Client: Which surface of the target does this nanobody cover?

Consultant: A helical face of a DUF2508 domain-containing protein from Eubacteriales, where aromatic and aliphatic side chains lie among charged ones.

Client: Here is the target: MEISLNKALNNVVKTSEAKALASERVILLKEIEKVKGELQKAYKNFDYVNDSLMVDYYTYQIKAYETMFEFLIKKAKTMGINEL

And the starting nanobody: EVQVVESGGGLVQPGGSLRLSCAASGFSDPFSSYAVAWYRQAPGNQHERVAIITTLLLAFYRDSVKGRFTISRDNAKNTGYLQMNSLKSEDTAVYYCATARDSVALLRREYAYWGQGTQVTVSS

Modelled complex:
């Protein structure tokens, strides 16, 4: 009886941990897609810029998002997500 | 000695397709550490960036070619590609392959190594 109860409790913990990991993976993938979308918008907007301050703005914005993208890709690899 | 050489240009009818290649050699760092962009220049116009593929394999396109052009790269062959489908007369230009060590290279002057260009002509 105690062995059966302990196994049931361990299964609940494992199930909760599996759900938390799956949710963390979904959140990470959504963050990656958001950063890709922001990069696409920044590259598009840059094509229409004719003001030097706005050139600087998009240059910095793109550099920041490229860095965030690399960070998120590395984080995904540590979680076992290898095909992005 | 760094070399960048384009090929695959030519004369094509509207709606046709061409595939441009960009063969790179002589880089002191791996080709995979360079961003690759395709620029084009029509007579009387400035160079405009058509597409870029980053060192992280992200691809971005000018609005006028999005959905019709695809940039890609084969790092093992030190080669970049531009697949051009549904070509229009306004796509007529000399196409240049350009490479930059910085993965974020927005300005033409940040591209240190350029090919001599390949002509693409779209006409009836």
């Amino acid at each position: 009886m105690e062995i059966s109860l302990n196994k049931a409790l361990n299964n609940v913990v494992k199930t909760s941990e599996a759900k938390a990991l799956a949710s963390e993976r979904v959140i990470l993938l959504k963050e990656i897609e958001k950063v890709k979308g922001e990069l696409q918008k920044a590259y598009k907007n840059f094509d229409y810029v004719n003001d030097s301050l706005m050139v600087d703005y998009y240059t910095y914005q793109i550099k920041a998002y490229e860095t965030m993208f690399e960070f998120l890709i590395k984080k995904a690899k540590t979680m076992g997500i290898n095909e992005l | 000695e760094v070399q960048v050489v384009e090929s695959g240009g030519g004369l094509v009818q509207p709606g046709g397709s061409l595939r441009l290649s960009c063969a790179a050699s002589g880089f002191s760092d791996p080709f995979s550490s360079y961003a690759v962009a395709w620029y084009r220049q029509a007579p009387g116009n400035q160079h405009e960036r058509v597409a870029i593929i980053t060192t992280l394999l992200l691809a971005f396109y000018r609005d006028s070619v999005k959905g019709r052009f695809t940039i890609s790269r084969d790092n093992a062959k030190n080669t970049g590609y531009l697949q051009m489908n549904s070509l229009k007369s306004e796509d007529t230009a000399v196409y240049y392959c350009a490479t930059a060590r910085d993965s974020v290279a927005l300005l033409r002057r940040e591209y240190a190594y350029w090919g001599q260009g390949t002509q693409v002509t779209v006409s009836s």

How should I read the results?

Consultant: All changes in binding, like the structures, are predictions, not measurements. Numbering runs sequentially along each chain, not by an antibody scheme. Each mutant is built from and compared with the baseline, the best design so far.

Client: What does D102K/L106I do in CDR3?

Consultant: Binder Asp102 forms a salt bridge with target Lys63, and Leu106 rests against target Tyr43, Phe46, Thr59 and Ile62. The mutant scores level with the baseline and is not kept. The bridge and the Tyr43 contact disappear, while the binder's Ala59 backbone gains a hydrogen bond to target Gln40, perhaps compensating.

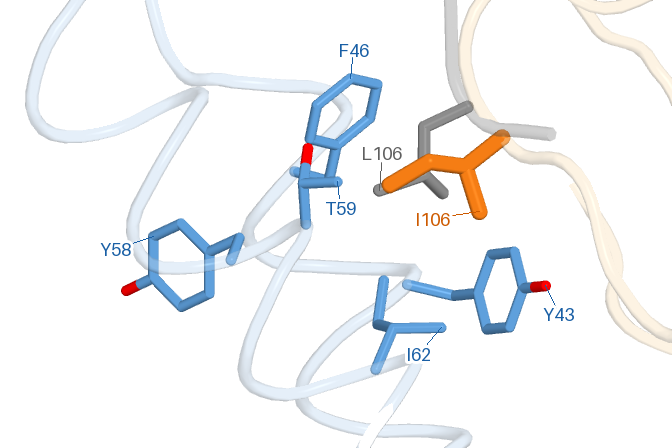
L106I is shown with the old side chain gray, the new one orange, and target Tyr43, Phe46, Thr59 and Ile62 blue. In every panel, a dashed line is a polar contact in that particular model; some don't hold up in repeat predictions, and the text doesn't count them.

Client: And L58I in CDR2?

Consultant: Leu58 lies against target Lys36 and Phe69. This mutant scores below the baseline. No reliable pose emerges, so I can only suggest that isoleucine, branching nearer the backbone, fits less well.

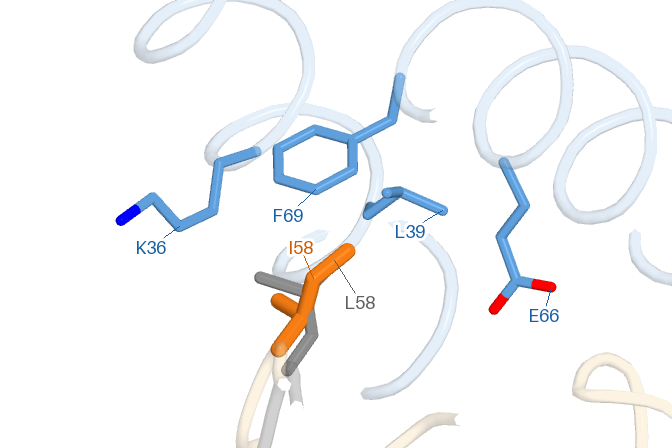
L58I appears with target Lys36, Leu39, Glu66 and Phe69.

Client: What about L56N/A59T in the same loop?

Consultant: Leu56 touches target Phe69 and Glu70; Ala59 has no lasting contact. The pair scores above the baseline and replaces it. Asn56 keeps only Phe69, and binder Thr59 hydrogen-bonds to target Gln40 through its backbone. The loop may sit more favorably, but neither mutation can be credited alone.

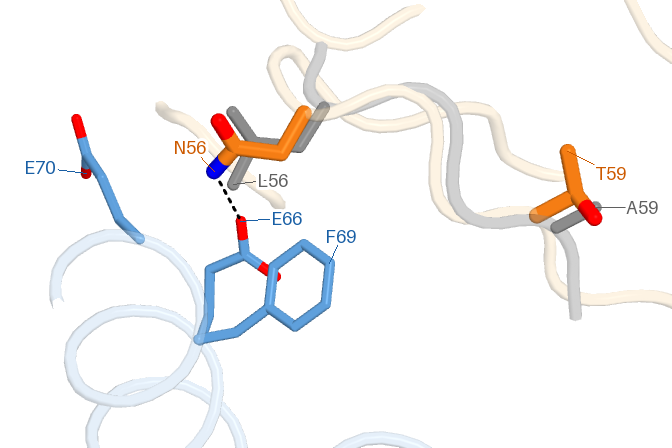
L56N/A59T is drawn with target Glu66, Phe69 and Glu70.

Client: How does N56W/L58S fare?

Consultant: Both old residues touch target Phe69, and Leu58 also meets target Lys36. The mutant scores far below the baseline. Its placement is uncertain; serine may remove useful nonpolar packing, tryptophan may crowd the site, or both.

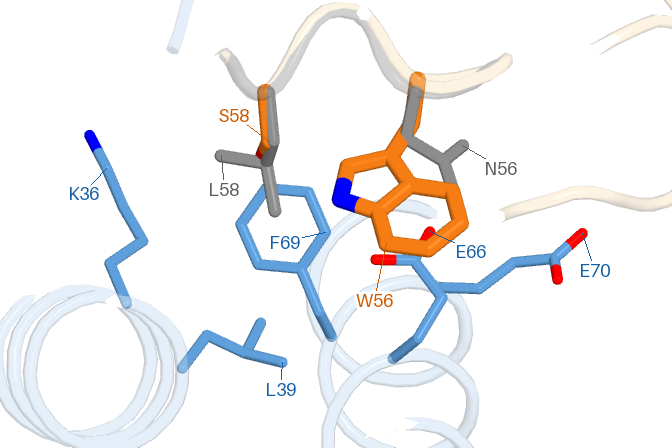
N56W/L58S is laid onto the earlier design's pose, beside target Lys36, Leu39, Glu66, Phe69 and Glu70.

Client: And A35P/L57G?

Consultant: Neither Ala35 in CDR1 nor Leu57 in CDR2 steadily touches the target. Together the mutations score below the baseline. The new residues make no steady contact either, but binder Thr59 loses its backbone bond to target Gln40. Proline restricts a backbone and glycine loosens it, so loop shape may be responsible.

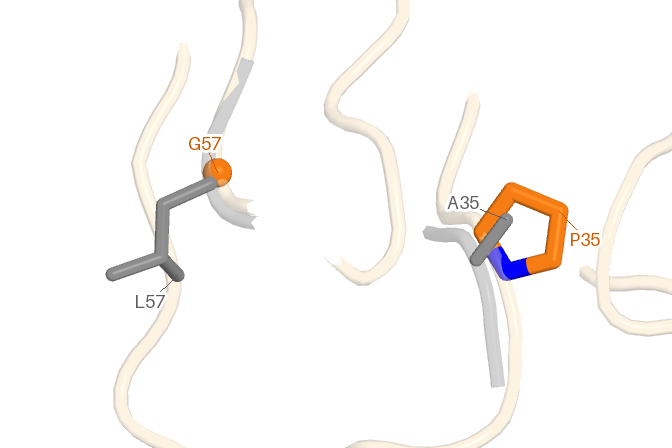
A35P/L57G is shown with no target residue near enough to draw.

Client: What happens with N56K/S103K?

Consultant: Asn56 sits against target Phe69, and Ser103 in CDR3 just grazes target Glu66. This one scores far below the baseline. Without a dependable pose, contacts cannot explain it. Long, charged lysines may be hard to accommodate despite the target's nearby glutamates.

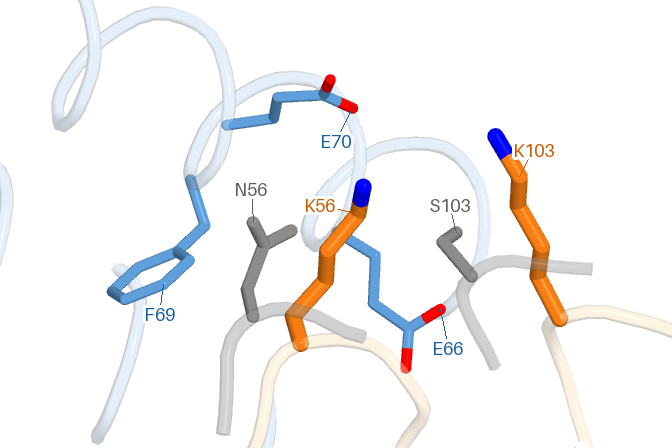
N56K/S103K appears with target Glu66, Phe69 and Glu70.

Client: What about A100G?

Consultant: Ala100 in CDR3 has no stable target contact. The mutant scores far above the baseline and is carried forward. Gly100 has none either, but the pose shifts. Binder Ser103 now hydrogen-bonds to target Tyr43 and Glu66, and binder Arg62 regains its starting salt bridge with target Asp47. Meanwhile binder Thr59, Val104 and Leu106 lose their respective interactions with target Gln40, Glu66 and Tyr43. Glycine probably allows a loop conformation that suits this face better.

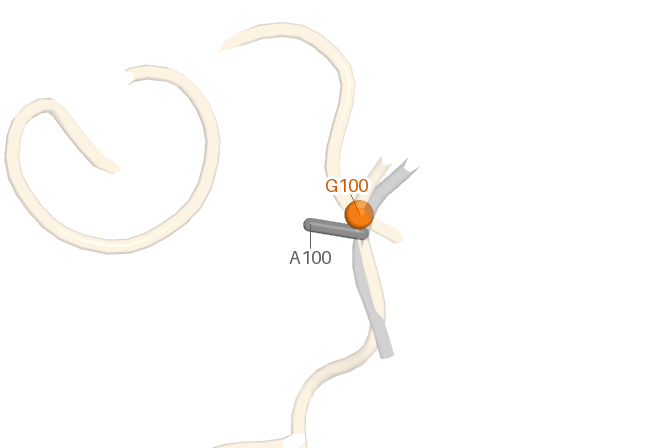
A100G is shown with no target residue in drawing range.

Client: And S28T in CDR1?

Consultant: Ser28 makes no lasting contact with the target. The mutant scores about even with the baseline, which stays. Threonine makes none either, consistent with a mild change outside the interface.

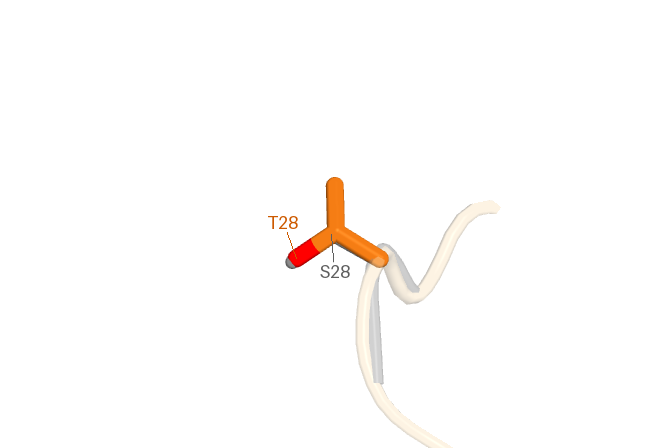
S28T is shown without target residues, none being close enough.

Client: What does L107I/R108Y do in CDR3?

Consultant: Leu107 now nestles against target Tyr43, Phe46 and Ile62. Arg108 forms a salt bridge with target Asp56 and touches target Thr59. The pair scores below the baseline. Ile107 meets target Phe46 and Thr59, while Tyr108 hydrogen-bonds to Asp56 and touches target Thr59 and Tyr60. These contacts apparently fail to replace the charge pair, leucine's fit, or both.

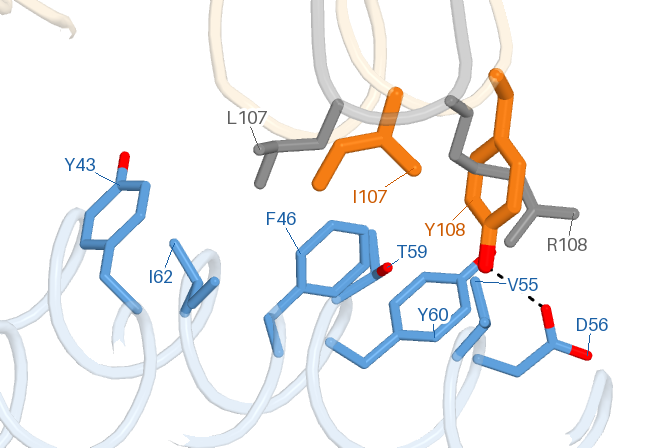
L107I/R108Y is drawn with target Tyr43, Phe46, Asp56, Thr59, Tyr60 and Ile62.

Client: And T59Y/L107I?

Consultant: Binder Thr59 only brushes target Gln40, and Leu107 has the same partners as before. This mutant scores far below the baseline. Tyr59 finds no steady partner, Ile107 loses target Ile62, and binder Asp63 loses its hydrogen bond to target Tyr48. Ile107 misses Ile62 in both mutants, suggesting leucine's shape matters, though neither isolates it.

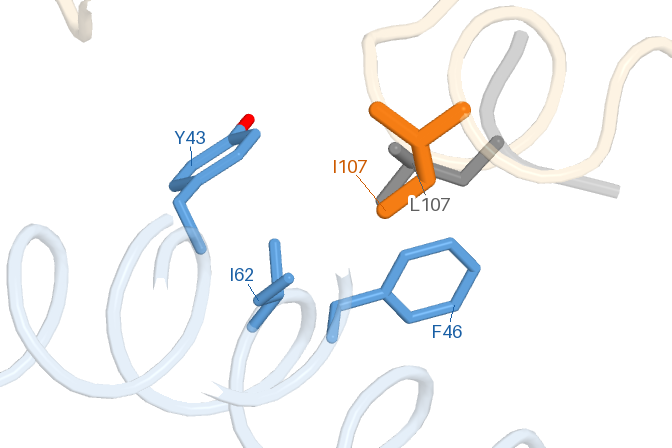
L107I appears with target Tyr43, Phe46 and Ile62.

Client: How does Y111G fare?

Consultant: Tyr111 in CDR3 has no persistent target contact. The mutant scores above the baseline and takes its place. Gly111 also lacks contacts, but in the framework Arg62 now rests against target Asp47, while Arg49 comes off target Tyr43. Removing the ring may help indirectly, by changing how the binder settles.

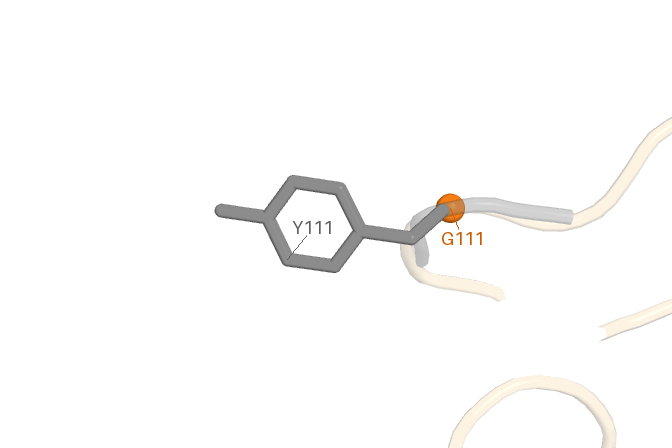
Y111G is shown with no target residue close enough to include.

Client: What about I52V/L58I in CDR2?

Consultant: Ile52 presses against target Tyr43, and Leu58 against target Lys36 and Phe69. The result scores far below the baseline. Val52 scarcely reaches Tyr43, and Ile58 loses Lys36. Binder Arg49 gains packing and a hydrogen bond with Tyr43, and binder Thr59 bonds to target Gln40 again, but these seemingly cannot offset the poorer CDR2 fit.

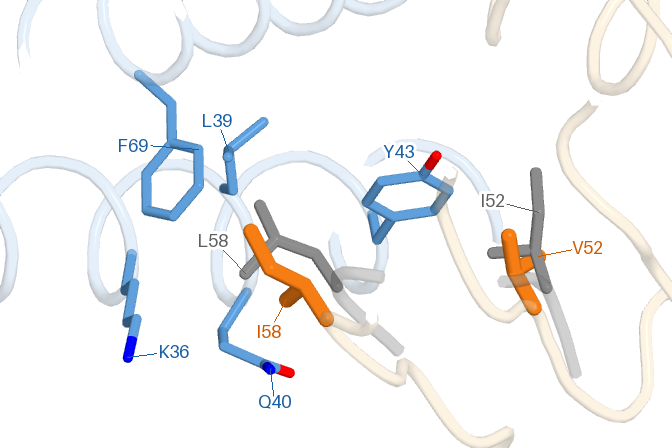
I52V/L58I is drawn with target Lys36, Leu39, Gln40, Tyr43 and Phe69.

Client: And S103W?

Consultant: Ser103 hydrogen-bonds to target Tyr43 and Glu66. The mutant scores far below the baseline. Tryptophan touches target Leu39, Tyr43, Ile62 and Glu66, keeping a hydrogen bond only to Glu66. Binder Arg49 and Val104 gain contacts, but binder Arg62, Asp63 and Leu107 lose interactions with target Asp47, Tyr48 and Ile62, respectively. The large ring probably makes its own contacts at the expense of the surrounding fit.

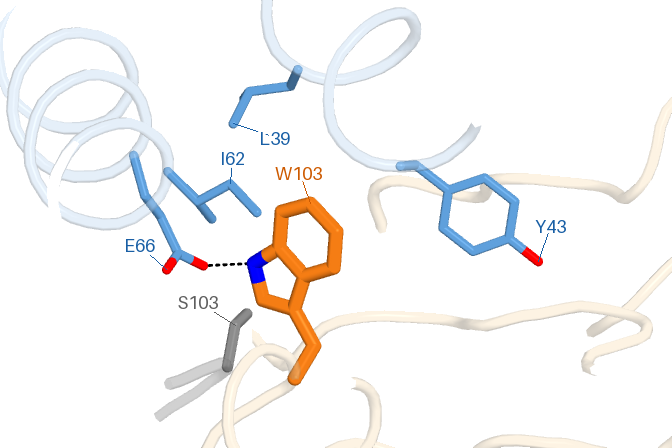
S103W appears with target Leu39, Tyr43, Ile62 and Glu66.

Client: What does S28T do on this baseline?

Consultant: Ser28 still has no steady partner on the target. The mutant again scores on a par with the baseline and is not kept. Thr28 adds no contact, which likely explains it.

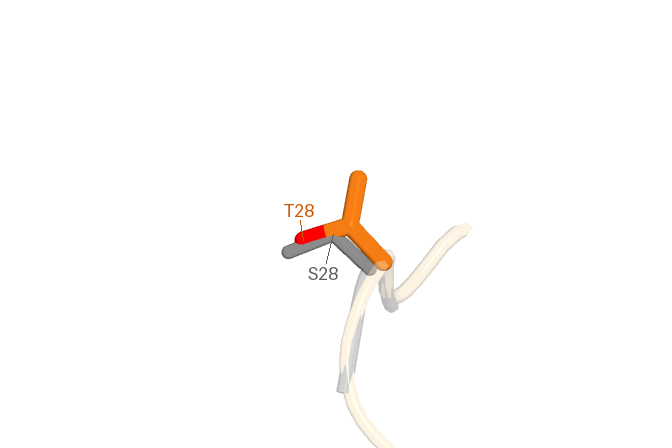
S28T is shown with no target residue near enough to draw.

Client: How about F60N/D102Q?

Consultant: Phe60 in CDR2 covers target Leu39, Gln40 and Tyr43, and Asp102 pairs with target Lys63. The mutant scores far below the baseline. Asn60 hydrogen-bonds to Gln40 and touches Tyr43 but loses Leu39, and Gln102 hardly reaches Lys63. Despite some gains elsewhere, binder Ile52, Arg62 and Asp63 also lose contacts. Since D102K/L106I tolerates losing the Lys63 bridge, albeit on another baseline, the missing phenyl ring is the likelier cause.

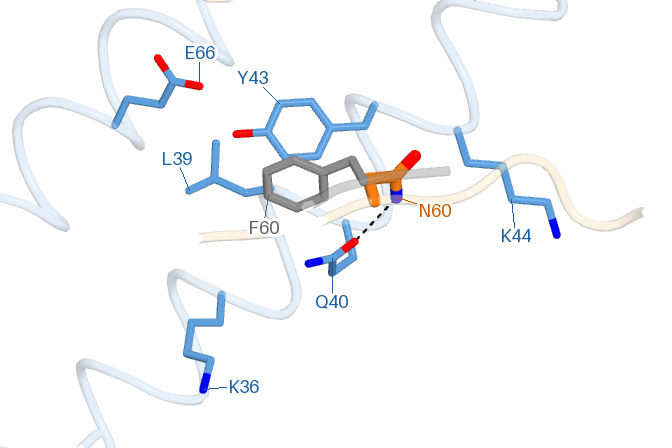
F60N is drawn with target Lys36, Leu39, Gln40, Tyr43, Lys44 and Glu66.

Client: And N56L/G111K?

Consultant: Asn56 touches target Phe69; Gly111 has no stable contact. The pair scores level with the baseline, which stands. Leu56 reaches target Phe69 and Glu70, Lys111 finds no partner, and binder Thr59 regains its backbone bond to target Gln40. Unless opposing effects cancel, neither asparagine nor glycine is essential here.

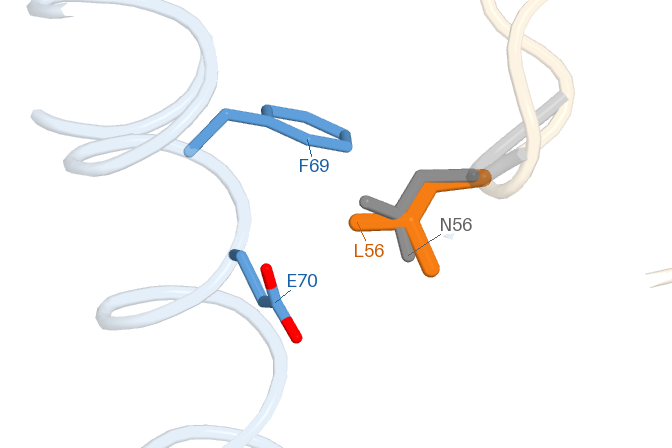
N56L appears with target Phe69 and Glu70.

Client: What about S33N in CDR1?

Consultant: Ser33 does not steadily engage the target. The mutant scores about the same as the baseline and is not adopted. Asn33 stays unengaged, and binder Arg62 loses its packing against target Asp47, suggesting that this contact alone matters little.

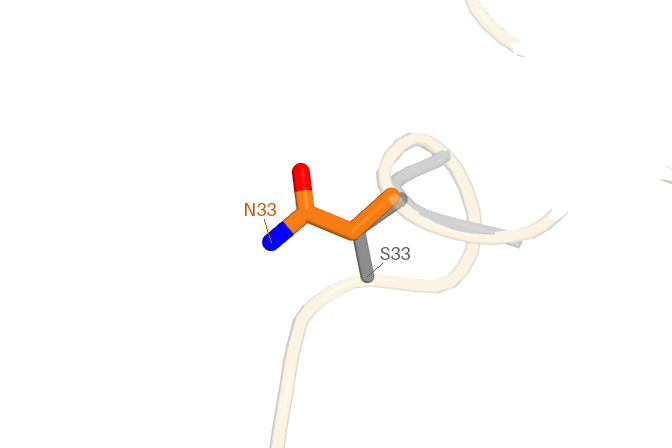
S33N is shown with no target residue in drawing range.

Client: Which design is best overall?

Consultant: The one carrying L56N/A59T/A100G/Y111G, which scores far above the start and has a confidently predicted interface: EVQVVESGGGLVQPGGSLRLSCAASGFSDPFSSYAVAWYRQAPGNQHERVAIITTNLLTFYRDSVKGRFTISRDNAKNTGYLQMNSLKSEDTAVYYCATGRDSVALLRREGAYWGQGTQVTVSS

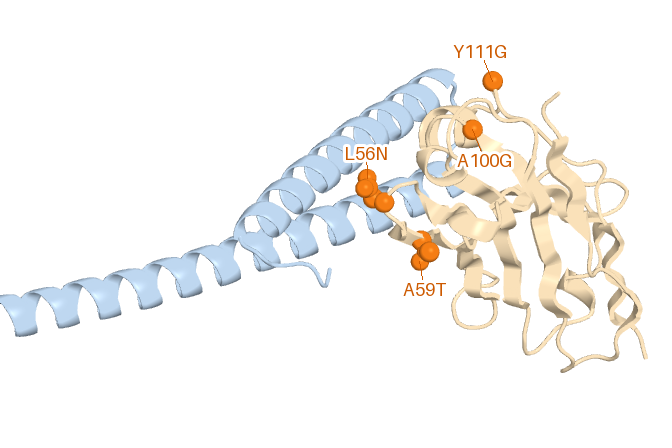
The final complex shows the target in pale blue and the binder in pale orange, with side chains that differ from the start as orange spheres.

Client: So what does this target want from a binder?

Consultant: The predictions favor well-fitted nonpolar side chains around target Tyr43, supplied by binder Ile52, Phe60 and Leu107, plus Leu58 against target Lys36 and Phe69. At binder position 103, they favor a small hydrogen-bonding serine facing target Tyr43 and Glu66.

Complementary charges surround this core in the model. Framework Arg49 and Arg62 meet target Asp47, framework Asp63 meets target Lys44 and Tyr48, and CDR3 Arg108 meets target Asp56. Binder Asp102's bridge to target Lys63 looks more dispensable. Away from direct contact, the predictions favor glycine at binder position 100 and removing the tyrosine at 111.

They disfavor bulk at binder position 103 and isoleucine at 58. On the less certain evidence of paired mutations, they also disfavor shrinking Ile52 or Phe60, isoleucine at 107, and A35P/L57G. Added contacts are not enough to improve predicted binding when the existing fit suffers.